Client: My target is a protein phosphatase from Rhodospirillales: MALPQDPASLNAAAAWQPDLILTLMTVDEIAAKGVTNAVTDVAKLVTDWRHAPIIDYGVPGPAFEAAWPALSTDLHQLIDDGKRVLIHCHGGIGRSGLISARLLVDRGLSPAAAVAAVRSVRPGAIETAEQEHSLTAYAAQK

My starting design is an antibody Fv: VH: EVQLVQSGAEVKKPGASVKVSCKASGYTFANPSMHWVRQAPGQGLEWMGRIFPVLGSINYAQKFQGRVTMTRDTSISTAYMELSRLRSDDTAVYYCARGLLNYWGQGTLVTVSS VL: QSVLTQPPSVSEAPRQRVTISCSGSSSDIGIRHVHWYQQLPGKAPKLLIYYNNRRPAGVSDRFSGSKSGTSASLAISGLQSEDEADYYCAAWVVSINVYVFGGGTKLTVL

A model of the two together, with the target as the first chain:
Amino acid sequence: MALPQDPASLNAAAAWQPDLILTLMTVDEIAAKGVTNAVTDVAKLVTDWRHAPIIDYGVPGPAFEAAWPALSTDLHQLIDDGKRVLIHCHGGIGRSGLISARLLVDRGLSPAAAVAAVRSVRPGAIETAEQEHSLTAYAAQK
Amino acid sequence: EVQLVQSGAEVKKPGASVKVSCKASGYTFANPSMHWVRQAPGQGLEWMGRIFPVLGSINYAQKFQGRVTMTRDTSISTAYMELSRLRSDDTAVYYCARGLLNYWGQGTLVTVSS
Amino acid sequence: QSVLTQPPSVSEAPRQRVTISCSGSSSDIGIRHVHWYQQLPGKAPKLLIYYNNRRPAGVSDRFSGSKSGTSASLAISGLQSEDEADYYCAAWVVSINVYVFGGGTKLTVL
């Protein structure tokens, strides 16, 4: 999902009633784009706000990968319970699409099927070849 | 393992301010929120607000808006809560709690004497 | 004002089962998940139940939680003297951006 930056998009996110919100933007990106207040307003929608930064147009780095086993366990448990997980970056296409596809791979889809499923809901999701390759590499480690 | 260690008990006069610290230790957290909760003697728990240490931003309970200031120093993994213009009914144990309020500090007794 | 209402006290005999209720005040308040805390005398609160019915590691399966609509319950089976404590429900209330605790329930094991 794209970062809500106006009242209408923030109200839409709130009306969806997320149970957990995962922010993928780096602190440097948030500061450089002047969106600290927007990210804070999104974080206020839930008790369970998580921060797992990925560089814009990038793939998960070592810090993300170190945190991912515990984070993904929590995310899958919420999904199994019918809870709502909101994953966002700035544009709502690249990084959030990649992590959404990663969750689908965890749940049994091939990388190609996961990419197709995410793109069926969000056209243009998963913006770079490097992001697609990271998903294939992730699936192979399974 | 996560530990939250708070500063020691304080005795204050009405009108003064108090600043309570909460030092976090352990491995890096995925959830950076820090909450402050107080409990007057013989009373229930009362949420005061939270700080998002990564962002430096805050979310205060309306009751404390204008009297409470929550800050942090990320270099020493420490959160602070300052309550100003103290009254006798601010006498309470003040707790910090992190994440889903699943990790709590030991509490800091603040006594505001008449 | 408190959004979550709990009975001020409950009591029950050892080895029996007790429930503690937690009721939301209005349907226009967005309470989706209730958490439960145990506070032993002189101690900080301890998380017992989160997301209505989940137990953290180390919490006995004698403790269970449930939620239906705006009403939630904590059940404690096989009551022991060590269970004498104050119990608080809590929830994040999105409409006003606050974390709310119930008034607390003192459990006495007779």

How does it sit?

Consultant: The structures here are computed, and each effect on binding comes from calculation, not experiment. H: and L: mark the antibody's heavy and light chains, each numbered sequentially, and unprefixed residues are the target's.

The Fv covers a helix and the adjoining loop and strand, from Val39 to His51. CDR-H2 lies against Thr40, Lys44 and Trp49, and CDR-L3 against Lys44 to Thr47. To one side, L:Arg32 forms a salt bridge with Asp19, and L:Arg54 with Asp81.

Client: What about H:asparagine 31 to threonine together with H:valine 54 to alanine?

Consultant: H:Asn31, in CDR-H1, only grazes Trp49 and Arg50, while H:Val54, in CDR-H2, rests on His51. The variant is predicted to bind more tightly and becomes the parent sequence, the basis for comparison.

H:Thr31 packs against Arg50 and hydrogen-bonds to the His51 backbone, partly through its own backbone. H:Ala54 still touches His51, though L:His33 loses its packing on Asp19. Pairing with the strand may explain the gain, but neither substitution can be credited alone.

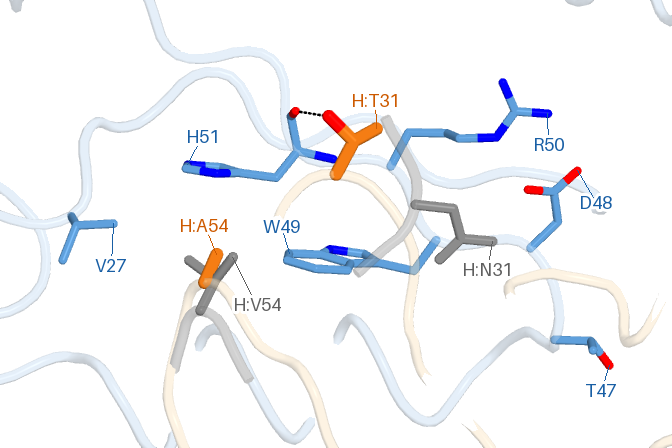
H:Asn31 to threonine and H:Val54 to alanine near Trp49, Arg50 and His51, with old side chains gray, new ones orange and target residues blue. Throughout, dashed lines are the polar contacts of just the one model drawn; a bond that most other predictions lack is treated as absent in the text.

Client: And H:arginine 50 to phenylalanine?

Consultant: This CDR-H2 arginine hydrogen-bonds to the backbone of Val46 and Thr47. Predicted binding is greatly reduced, and no reliable pose emerges. Phenylalanine has no side-chain donor, so it probably leaves those backbone carbonyls without a partner.

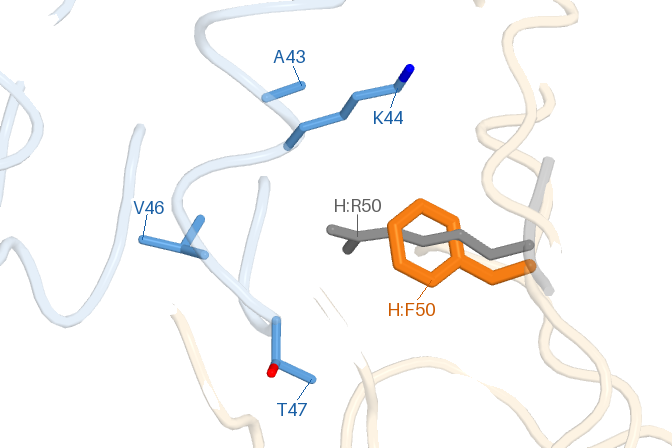
H:Arg50 to phenylalanine, beside Val46 and Thr47.

Client: How does H:phenylalanine 52 to valine fare, combined with H:leucine 100 to phenylalanine?

Consultant: H:Phe52 nestles among Thr40, Ala43, Lys44 and Trp49, and H:Leu100, in CDR-H3, leans on Thr47. The pair gives a large predicted loss, with the Fv's placement uncertain. Valine may underfill the first site, or phenylalanine may crowd the second.

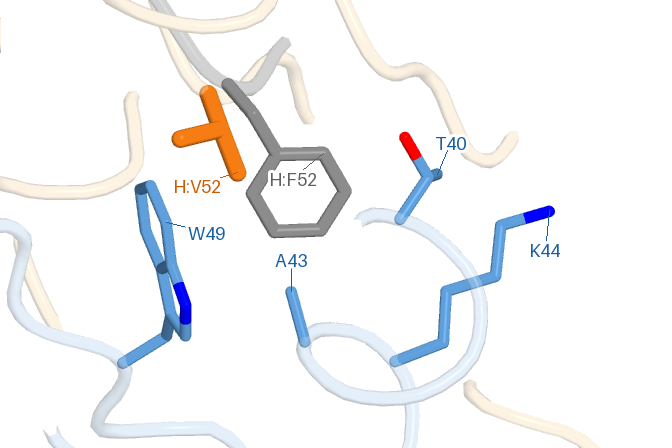
H:Phe52 to valine near Thr40, Ala43, Lys44 and Trp49, with the variant overlaid on the earlier pose.

Client: What does H:serine 57 to leucine do?

Consultant: H:Ser57, in CDR-H2, touches Thr40 and hydrogen-bonds to it. The variant is expected to be a much weaker binder, and its contacts cannot be read with confidence. Leucine removes the hydroxyl and adds bulk, either of which could matter so close to the helix.

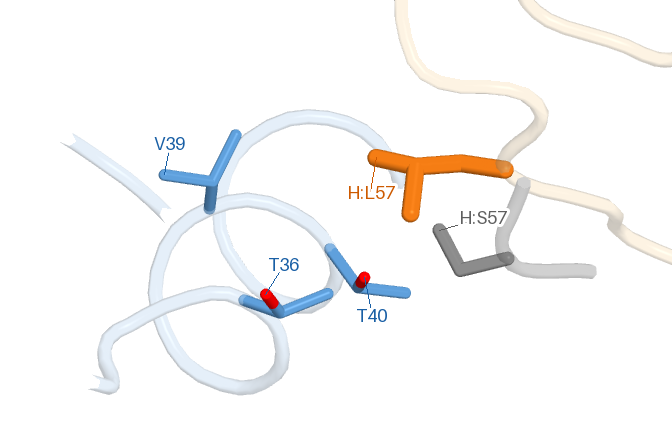
H:Ser57 to leucine, near Thr36, Val39 and Thr40.

Client: On the light chain, what about L:tyrosine 51 to tryptophan?

Consultant: In the parent sequence, this CDR-L2 tyrosine hydrogen-bonds to the Asp19 backbone and packs against Asp19, Leu78 and Lys83. The substitution is predicted to be harmful.

Tryptophan keeps only the Leu78 contact, although L:His33 regains its packing on Asp19. The larger ring apparently cannot reproduce tyrosine's fit or its hydrogen bond.

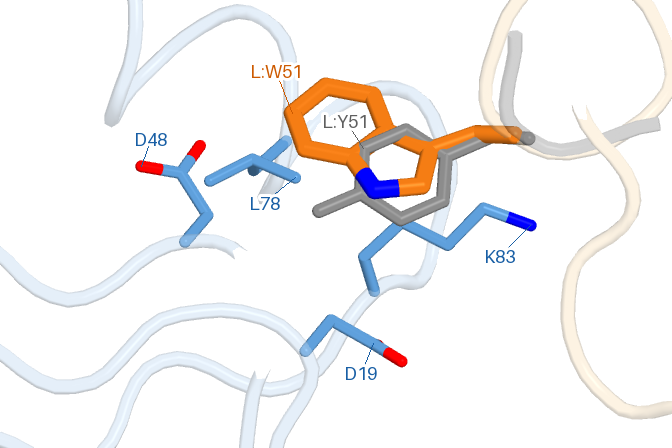
L:Tyr51 to tryptophan, among Asp19, Leu78 and Lys83.

Client: And H:serine 33 to glutamine?

Consultant: H:Ser33, in CDR-H1, just brushes Thr47 and Trp49. This variant is predicted to bind more weakly.

The glutamine hydrogen-bonds to the Thr47 backbone, and H:Arg50 and H:Ile58 gain bonds to Lys44. However, H:Thr31 loses its Arg50 packing and its bonds to the His51 backbone, now merely resting against His51. The longer side chain seems to shift the Fv, sacrificing strand pairing for less useful bonds.

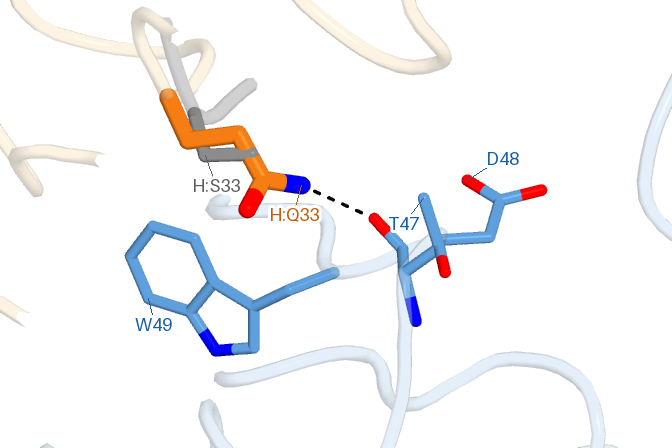
H:Ser33 to glutamine, beside Thr47, Asp48 and Trp49.

Client: Suppose I combine H:phenylalanine 52 to glutamine with L:tyrosine 51 to alanine?

Consultant: The phenylalanine sits between the helix and Trp49, while the tyrosine spans Asp19, Leu78 and Lys83. Predicted binding falls sharply, and the complex has no dependable arrangement. Removing aromatic packing from both chains is a plausible cause, though the share of each is unknown.

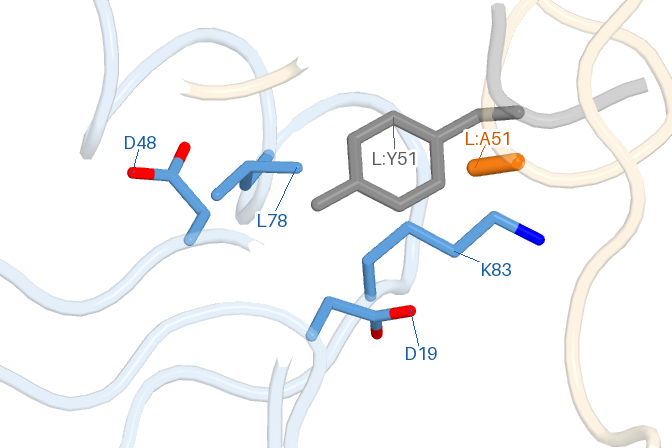
L:Tyr51 to alanine, near Asp19, Leu78 and Lys83.

Client: What about H:asparagine 59 to alanine?

Consultant: H:Asn59, in CDR-H2, lies against Lys44. The result is a large predicted loss, with no trustworthy pose. That modest contact does not explain so big an effect; the amide might also support neighbouring antibody residues.

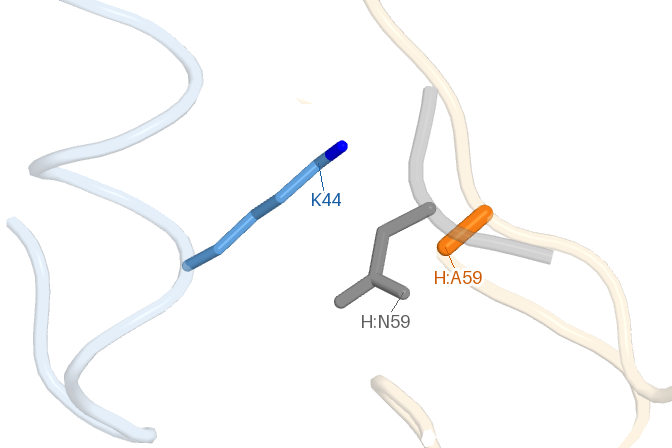
H:Asn59 to alanine, next to Lys44.

Client: And L:tyrosine 51 to phenylalanine?

Consultant: The tyrosine supplies both ring packing and the bond to the Asp19 backbone. With phenylalanine, the Fv is expected to be a weaker binder.

The ring still meets Asp19, Leu78 and Lys83, but the hydrogen bond is gone. Since only the hydroxyl differs, that bond probably contributes, which also fits the tryptophan result.

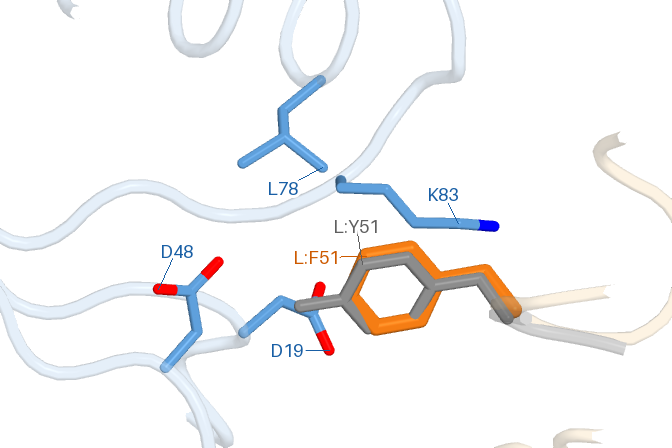
L:Tyr51 to phenylalanine, among Asp19, Leu78 and Lys83.

Client: How about H:arginine 50 to tyrosine?

Consultant: Again, the arginine is bonding to the backbone of Val46 and Thr47. The substitution is predicted to be very harmful, and leaves the binding mode unresolved. Both aromatic replacements fare poorly, suggesting that even a ring with a hydroxyl cannot match arginine's flexible reach and charged donor group.

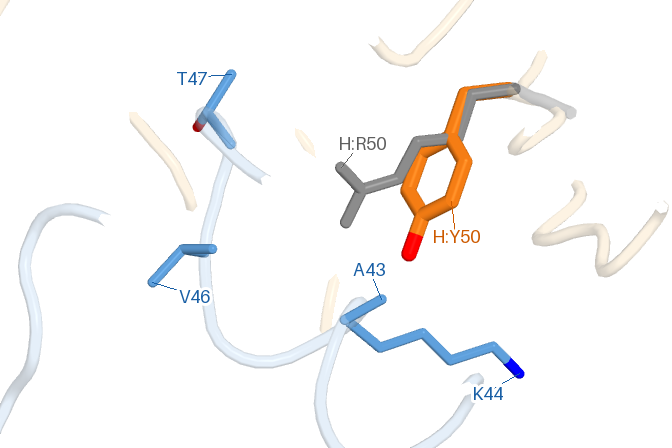
H:Arg50 to tyrosine near Val46 and Thr47, with the variant superimposed on the earlier pose.

Client: What happens with L:asparagine 97 to histidine?

Consultant: L:Asn97, in CDR-L3, touches Lys44. Predicted binding is improved, so this variant takes over as the parent sequence.

Histidine contacts the same lysine and gains no other partner. Its ring may cover the lysine's aliphatic stem better, but the contacts do not settle the reason.

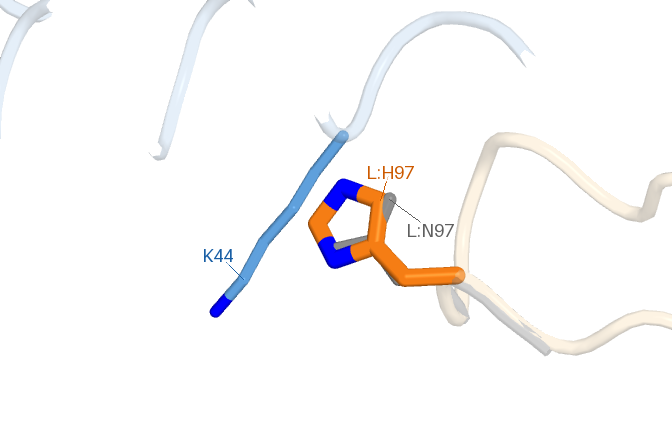
L:Asn97 to histidine, next to Lys44.

Client: And L:tryptophan 92 to aspartate?

Consultant: This CDR-L3 tryptophan packs against Val46 and hydrogen-bonds to the backbone of Lys44 and Leu45. The variant is predicted to bind far more weakly, without a convincing docked position. Aspartate lacks both the broad ring and its NH donor, and probably brings negative charge near backbone carbonyls.

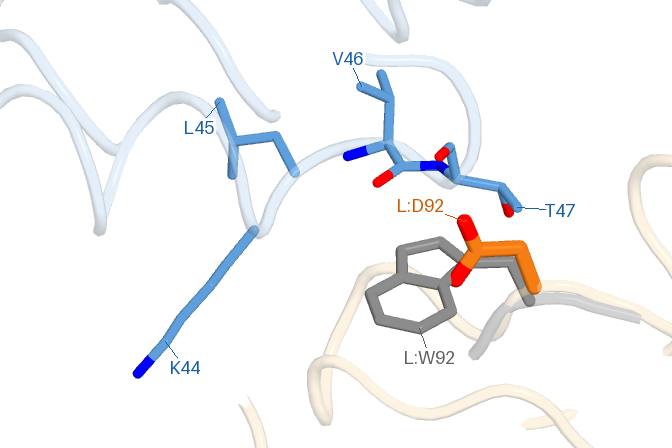
L:Trp92 to aspartate near Lys44, Leu45 and Val46, with the variant placed on the earlier pose.

Client: What about H:threonine 31 to histidine with L:tryptophan 92 to asparagine?

Consultant: H:Thr31 touches Arg50 and bonds to the His51 backbone, while L:Trp92 holds Lys44 to Val46. Together the substitutions bring a large predicted loss.

H:His31 keeps the backbone bonds and packs on His51 instead of Arg50, but L:Asn92 hardly reaches the target. L:Val94 gains contact with Leu45, and H:Arg50 loses its bond to Thr47. Losing the tryptophan is the likelier cause, given the aspartate result, though the histidine may contribute.

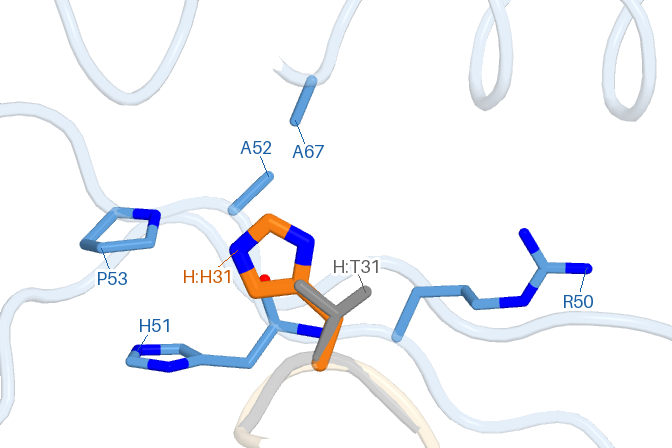
H:Thr31 to histidine, near Arg50, His51 and Pro53.

Client: And H:proline 32 to tyrosine?

Consultant: H:Pro32, in CDR-H1, makes only glancing contact with Trp49. The substitution is predicted to be helpful and is carried forward.

Tyrosine packs against the target's Arg50 and hydrogen-bonds to it. A long, polar aromatic side chain suits an arginine partner, and likely adds interface while the neighbouring H:Thr31 keeps its strand pairing.

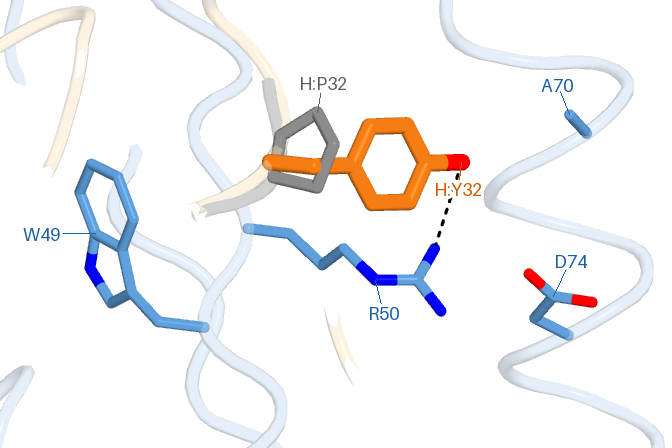
H:Pro32 to tyrosine, near Trp49, Arg50, Ala70 and Asp74.

Client: Which design is best overall?

Consultant: That last variant, which carries H:Thr31, H:Tyr32, H:Ala54 and L:His97. It is expected to be a much stronger binder than the starting design, and its modelled interface is confident. Its sequence is: VH: EVQLVQSGAEVKKPGASVKVSCKASGYTFATYSMHWVRQAPGQGLEWMGRIFPALGSINYAQKFQGRVTMTRDTSISTAYMELSRLRSDDTAVYYCARGLLNYWGQGTLVTVSS VL: QSVLTQPPSVSEAPRQRVTISCSGSSSDIGIRHVHWYQQLPGKAPKLLIYYNNRRPAGVSDRFSGSKSGTSASLAISGLQSEDEADYYCAAWVVSIHVYVFGGGTKLTVL

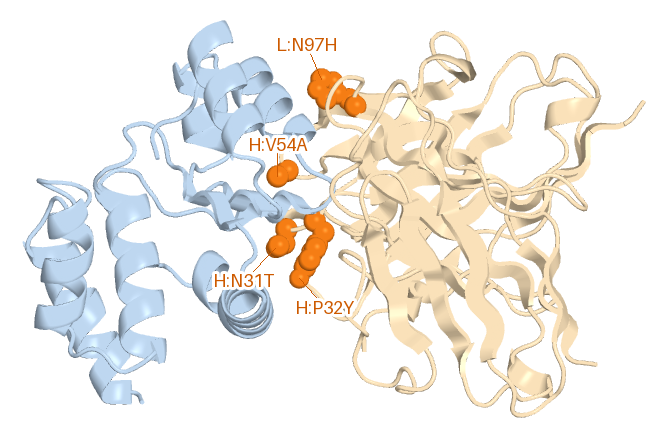
The final complex, with the target pale blue, the binder pale orange and side chains that differ from the start as orange spheres.

Client: So what does this target want from a binder?

Consultant: The predictions favor hydrogen bonds to its exposed backbone: H:Arg50 to Val46 and Thr47, L:Trp92 to Lys44 and Leu45, L:Tyr51 to Asp19, and H:Thr31 to His51. Around these, they favor a tyrosine at H:32 against Arg50, a histidine at L:97 against Lys44, and compact polar residues at H:33, H:57 and H:59. H:Phe52 looks worth keeping beside Trp49, although it is only ever changed alongside another residue.

They argue against aromatic rings at H:50, small polar residues at L:92, dropping the hydroxyl at L:51, trimming H:59 to alanine, and added bulk at H:33 or H:57. New hydrogen bonds appear most useful when the existing strand pairing survives.